# Mutating a minibinder against an Aha1-like domain

The target was a Bacteroidota protein containing an Activator of Hsp90 ATPase homologue 1/2-like C-terminal domain: MEFTLKTTLNAQAKDIYNAWISSEGHTKMTGGKATASNKIGGSFTAWNGYIQGENLVLEQDKRIVQSWRTSQFESHEEDSQVEVLLVEKGDSTELTLIHSKVPESGEHYIKGWDEHYFQPMKKYFTKN

The starting design was an 81-residue minibinder: SEELRRRFEAKADELMRRIAEEEPELRLKASYDRLRALMAEFVRENPELEDVYERHFGPGSPVGWQLASELAEKYGLPLSQ

The two are predicted to dock like this:
Amino acid sequence: MEFTLKTTLNAQAKDIYNAWISSEGHTKMTGGKATASNKIGGSFTAWNGYIQGENLVLEQDKRIVQSWRTSQFESHEEDSQVEVLLVEKGDSTELTLIHSKVPESGEHYIKGWDEHYFQPMKKYFTKN
Amino acid sequence: SEELRRRFEAKADELMRRIAEEEPELRLKASYDRLRALMAEFVRENPELEDVYERHFGPGSPVGWQLASELAEKYGLPLSQ
């Protein structure tokens, strides 16, 4: 299964990108404890380890591709993939999120992305 | 409501403490699964908490895992999965 989500953030692409791939930035923008690497092949966790994966593609300030799974994935289920695309639109940035290889009934993650990423990120970046 | 959330999380705290006393070597995934099951039982007896349960432990929600991780650390359970 695959779905695409979009949101607009009041921030420059570099600030969003750097927050996503850093432990401190990812933690602050979501409110969930994260660990991150800025290296291809580096591991990350989010939300105290609920989410985990590794960096597959890193294009500075433009594109992040990561493998992605949660503690609710079954052991036989392969990792899904998340792609984050950042395009500046004047004083803001359009973030496109493509979530692919999602286990059956990926609709649950659509609500999760909005509630636990987009809404906290909008609040976090409004003041910057 | 905020009052229902506090009541729910207070029960989770109590149950995790008991898990830690009874099975101090449970790894995080196991203690999370145990807590989730016990909270489901609690909610069946307290149906006004059903929405709070879904917000914490529903599919795709990280909130229950975050709570379980914090409580496991508080009571000295292993954080390795």
């Amino acid at each position: 299964m695959e779905f695409t989500l979009k949101t607009t953030l009041n921030a420059q692409a570099k600030d969003i990108y750097n927050a996503w791939i850093s432990s401190e930035g990812h933690t602050k923008m979501t409110g969930g404890k994260a660990t991150a690497s800025n290296k291809i092949g580096g591991s990350f966790t989010a939300w105290n380890g609920y989410i985990q994966g590794e960096n597959l593609v890193l294009e500075q300030d433009k594109r992040i591709v990561q493998s992605w799974r949660t503690s609710q994935f079954e052991s036989h289920e392969e990792d899904s993939q998340v792609e984050v695309l950042l395009v500046e639109k004047g004083d803001s940035t359009e973030l496109t999120l493509i979530h692919s290889k999602v286990p059956e009934s990926g609709e649950h993650y659509i609500k999760g992305w909005d509630e636990h990423y987009f809404q906290p990120m909008k609040k976090y970046f409004t003041k910057n | 409501s905020e009052e229902l959330r506090r009541r729910f999380e207070a029960k989770a705290d109590e149950l995790m403490r008991r898990i830690a006393e009874e099975e101090p070597e449970l790894r995080l995934k196991a203690s999370y699964d145990r807590l989730r099951a016990l909270m489901a039982e609690f909610v069946r007896e307290n149906p006004e908490l059903e929405d709070v349960y879904e917000r914490h432990f529903g599919p795709g929600s990280p909130v229950g895992w975050q709570l379980a991780s914090e409580l496991a650390e508080k009571y000295g359970l292993p954080l390795s999965q």

The target site comprised loop residues W47, N48, G49, S71 and Q72, strand residues Y50 and T70, and helical residues H108, Y109, G112, E115 and H116. The binder approached it with helix 2, helix 4 and the loop preceding helix 4. All structures and binding effects here were predicted, and none should be taken as an experimental result. Each mutant was made from the current lead, initially the starting design, and compared with it.

1. W65V ranked lower. The binder's W65, in helix 4, had lain against target N48, G49, Y50 and S71 and hydrogen-bonded to the N48 backbone. The mutant could not be placed reliably, probably because valine has neither the indole's broad face nor its hydrogen-bond donor.

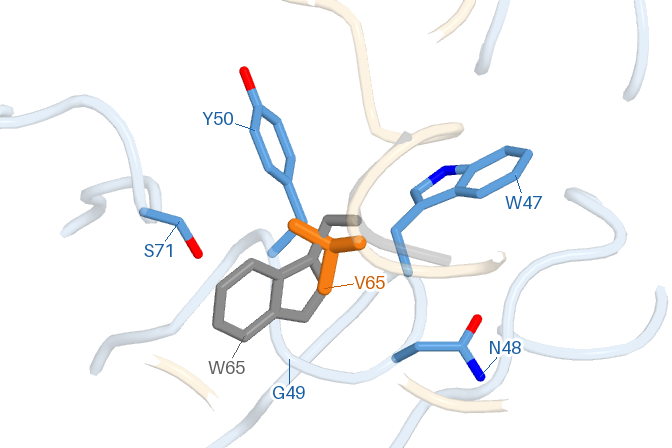
W65V beside target W47, N48, G49, Y50 and S71, with the old side chain gray, the new one orange and target residues blue. These views use one predicted model apiece and draw its polar contacts as dashes; the text goes by what most predictions agree on, which may be fewer bonds.

2. S61P was predicted to impair binding. This loop serine had only grazed target Y50, Q72 and H116, yet the mutant's position on the target became uncertain. Proline may have forced the loop into an unsuitable shape.

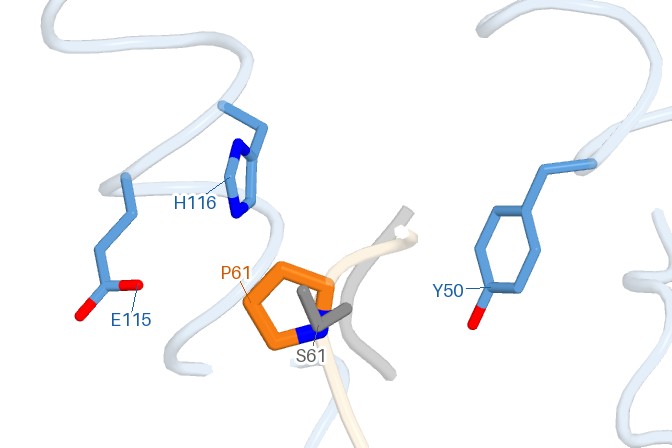
S61P near target Y50, E115 and H116.

3. Y32D + P62M left the ranking essentially unchanged and was not kept. In helix 4, methionine covered target W47, Y50 and H116 as proline had, while in helix 2, position 32 traded a faint contact with Q72 for one with S71. Binder W65 stopped resting against N48. Another nonpolar residue seemed tolerable at 62, although the mutations could have offset each other.

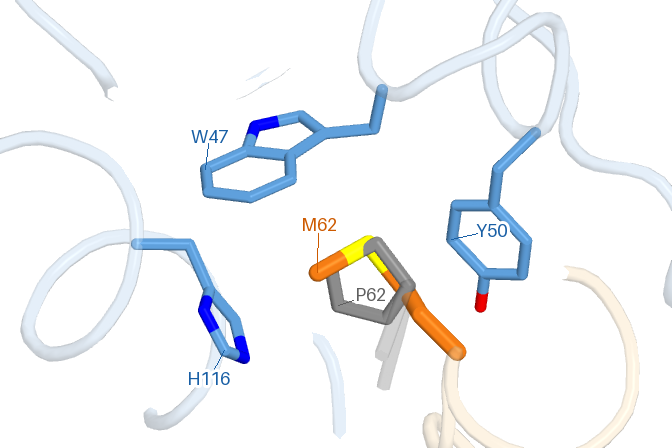
P62M against target W47, Y50 and H116.

4. G60I + W65T gave a large predicted loss. The backbone of loop residue G60 had hydrogen-bonded to target Y50 and Q72, and the mutant had no dependable binding mode. Isoleucine may have crowded the loop, but threonine also removed the indole, so the blame could not be divided.

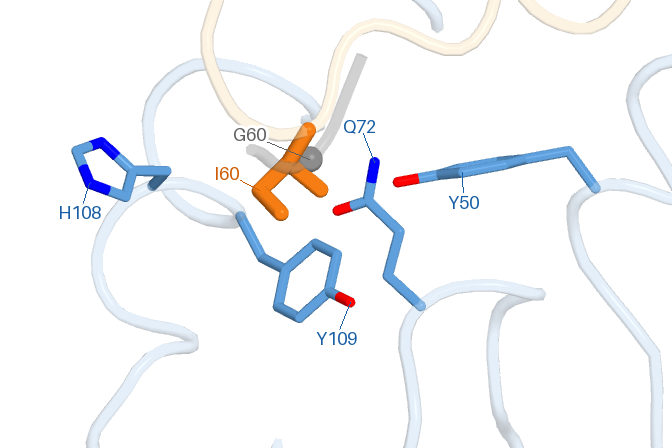
G60I near target Y50, Q72, H108 and Y109.

5. With G58S + P59A, predicted affinity increased, and this mutant became the current lead. S58 kept the loop's backbone hydrogen bond to target Q72 and added contact with H108, while A59 met Y109 where proline had met H108. The loop thus touched more of the target helix, though this comparison alone could not separate the mutations.

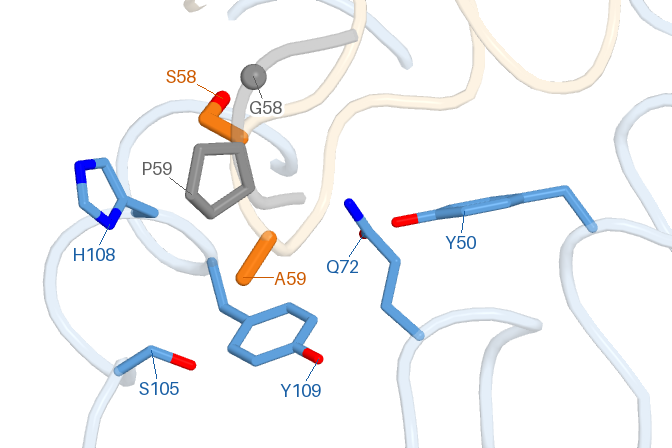
G58S + P59A beside target Y50, Q72, H108 and Y109.

6. A59P ranked better still and was carried forward. The restored proline returned from target Y109 to H108 and perhaps stiffened the loop. Binder Q66 gained backbone partners in target G31 and K33 and contact with G32, while binder K29 left S71 and F57 lost its backbone hydrogen bond to Q72. Only G58S now differed from the start, which isolated that mutation as a predicted gain.

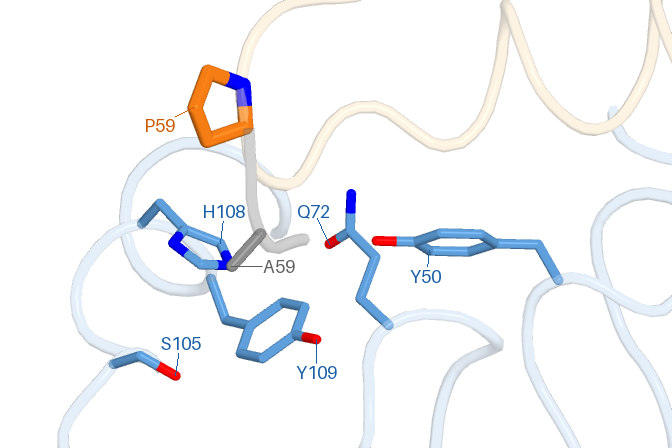
A59P beside target Y50, Q72, H108 and Y109.

7. P62T decreased predicted affinity. Threonine still met target W47, Y50 and H116 and added hydrogen bonds to H116. Among other shifts, binder R55 formed a salt bridge with E115, and Q66 withdrew from target residues 31–33. The added polar contacts did not compensate, suggesting that this aromatic patch preferred a nonpolar partner.

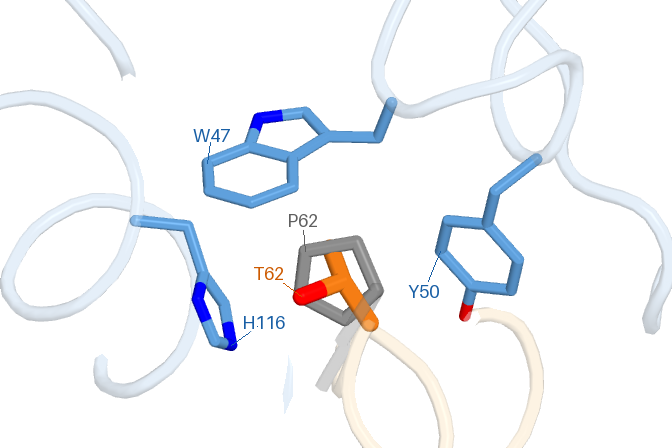
P62T against target W47, Y50 and H116.

8. Q66M was predicted to improve binding and became the current lead. This helix 4 position gave up hydrogen bonds to the backbone of target G31, K33 and N48, along with contact to G32, but stayed against W47 and N48. Binder K29 regained S71, and Y32 hydrogen-bonded to Q72. Methionine plausibly suited the W47 ring better, being cheaper to strip of water than an amide.

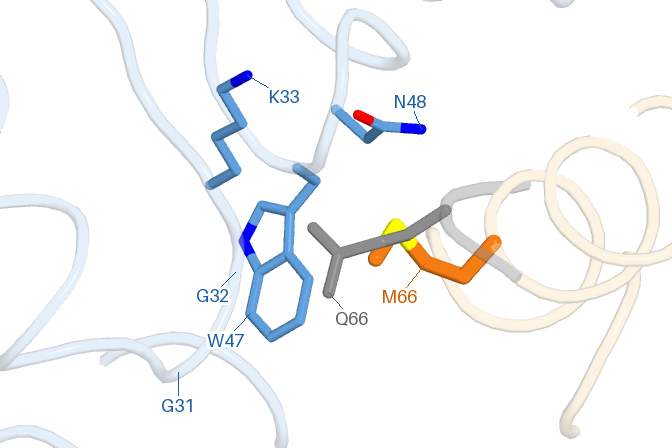
Q66M near target G31, G32, K33, W47 and N48.

9. Y32F + S61N ranked worse. Phenylalanine still touched target Q72 but, lacking the hydroxyl, lost the hydrogen bond. N61 gained hydrogen bonds to H116 and, through its backbone, Y50. Elsewhere, binder R36 left Q72, S69 lost its bond to N48, and a backbone bond to Y50 passed from P59 to G60. Either mutation could have been responsible.

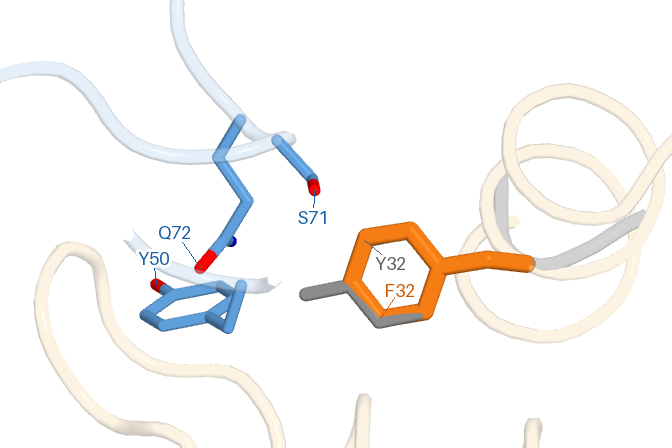
Y32F near target Y50, S71 and Q72.

10. K29D caused a large drop in predicted affinity. The helix 2 lysine had lain along target S71 and hydrogen-bonded to its backbone, whereas aspartate scarcely reached it. A short carboxylate cannot replace a long hydrogen-bond donor, which probably explained much of the drop. Binder R36 also left Q72, and G60 again took over the Y50 bond.

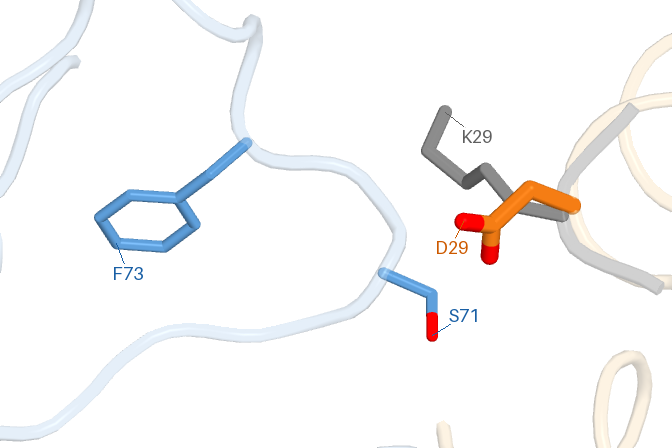
K29D near target S71 and F73.

11. R36Q ranked lower. The helix 2 arginine had rested against target Q72, which the shorter glutamine only brushed. Binder Y32 and S69 lost their hydrogen bonds to Q72 and N48, respectively, and the R55–E115 salt bridge reappeared. Arginine's reach or charge may have helped to seat this helix.

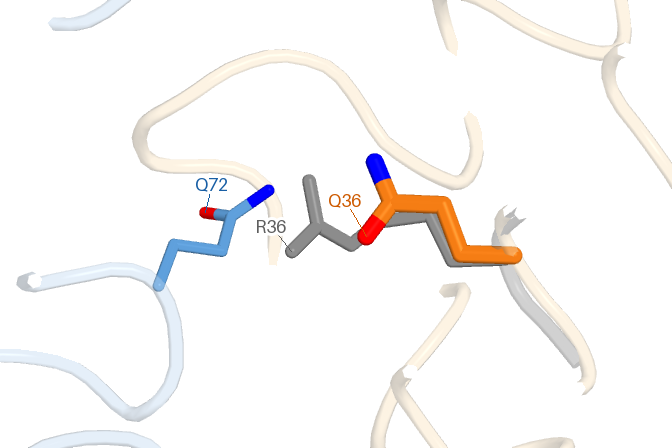
R36Q near target Q72.

12. R36Q + P59F ranked far lower. Q36 had no lasting target contact. F59 touched target Q72 and H108 but lost proline's Y109 contact and backbone bond to Y50, and binder S58 left H108, despite new backbone bonds from the loop. Since R36Q alone had cost less, the bulky phenylalanine probably added to the predicted loss.

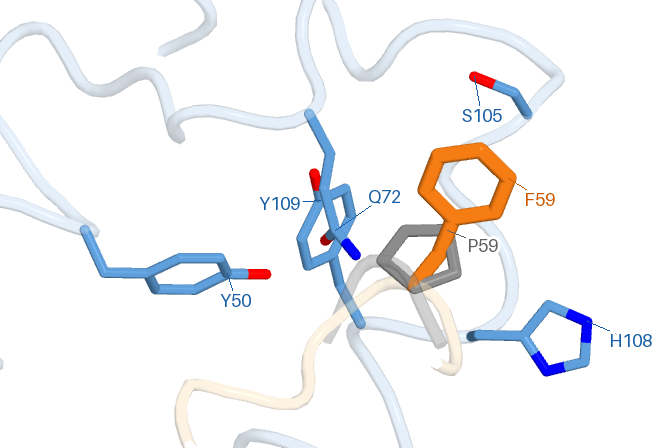
P59F beside target Y50, Q72, H108 and Y109.

13. R36Y was predicted to impair binding severely. Tyrosine made no persistent contact with the target, binder Y32 lost its hydrogen bond to Q72, and the Y50 bond again moved to G60. Neither a ring nor an amide had substituted for arginine, consistent with a need for a long, flexible, positive side chain.

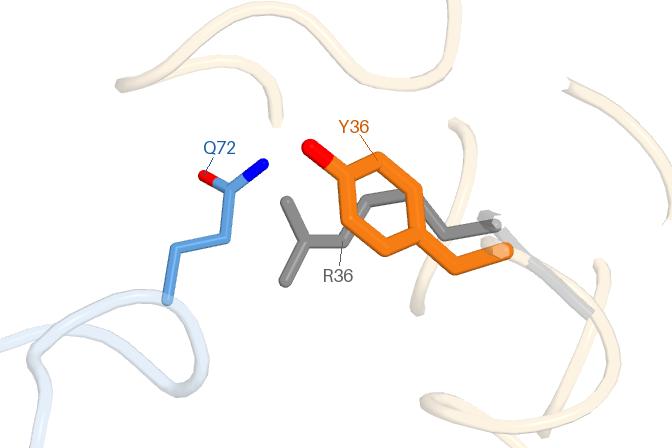
R36Y near target Q72.

14. For Y32M + P62Y, predicted affinity fell sharply. The mutations removed the hydroxyl that bonded to target Q72 and put a large ring at the position facing W47, Y50 and H116. Crowding was plausible, but without a trustworthy model of the complex neither mutation could be singled out.

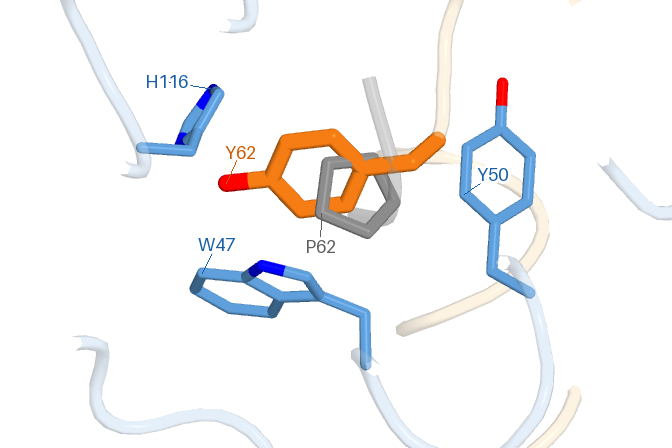
P62Y near target W47, Y50 and H116.

15. S61M ranked worse. Where serine had hardly met the target, methionine reached K111 and G112 and made a backbone hydrogen bond to Y50. However, binder R36 left Q72, and G60 replaced P59 in bonding to Y50. As with proline and asparagine here, a larger residue may have unsettled the loop.

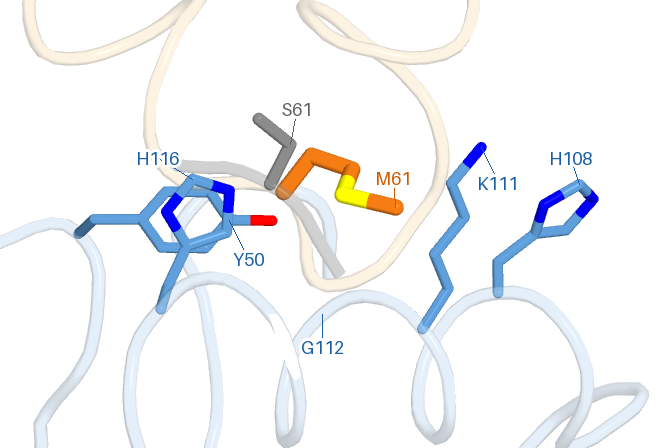
S61M near target Y50, H108, K111, G112 and H116.

16. V63T + W65K produced a large predicted loss, with no reliable placement on the target. In helix 4, V63 had only skimmed target H116, whereas W65 had spanned N48, G49, Y50 and S71. Losing the indole was the likelier cause, given W65V, although V63T was never tested alone.

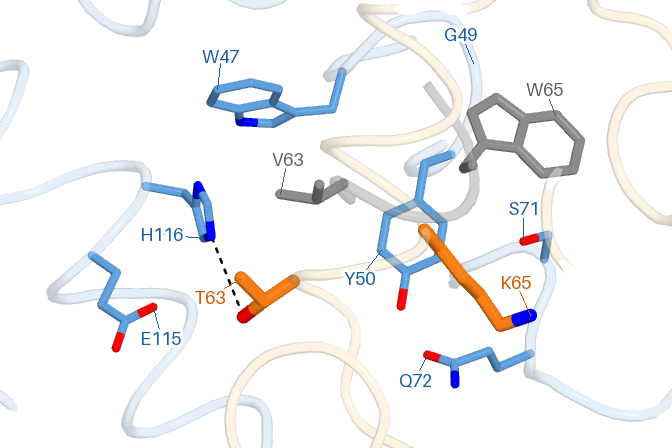
V63T + W65K near target W47, G49, Y50, S71 and H116.

The best design was mutant 8, which differed from the start by G58S + Q66M, ranked far better than it and had a confidently predicted interface: SEELRRRFEAKADELMRRIAEEEPELRLKASYDRLRALMAEFVRENPELEDVYERHFSPGSPVGWMLASELAEKYGLPLSQ

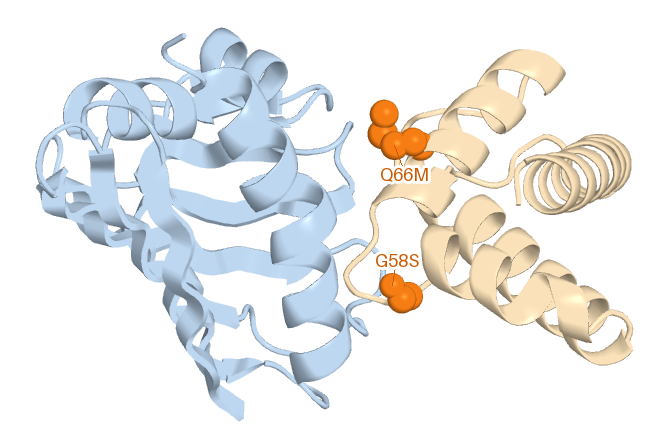
The final complex, with the target pale blue, the binder pale orange and the side chains changed by G58S + Q66M as orange spheres.

For this target, the predictions favored a nonpolar face on binder helix 4: tryptophan at 65 across target N48, G49, Y50 and S71, proline (or possibly methionine) at 62 against W47, Y50 and H116, and methionine at 66 beside W47. In the binder loop they favored compact residues, with S58 and P59 against the target's H108 region and G60 and S61 retained. On helix 2 they favored long, positive side chains, K29 for target S71 and R36 for Q72, with Y32 as a less firmly established partner for Q72.

The changes to avoid were replacing W65, K29 or R36, adding bulk at 59–61, and putting threonine, or perhaps a large ring, at 62. Extra polar contacts were a poor guide, since mutants that gained the R55–E115 salt bridge or hydrogen bonds to target H116 ranked lower, while Q66M shed hydrogen bonds and ranked higher.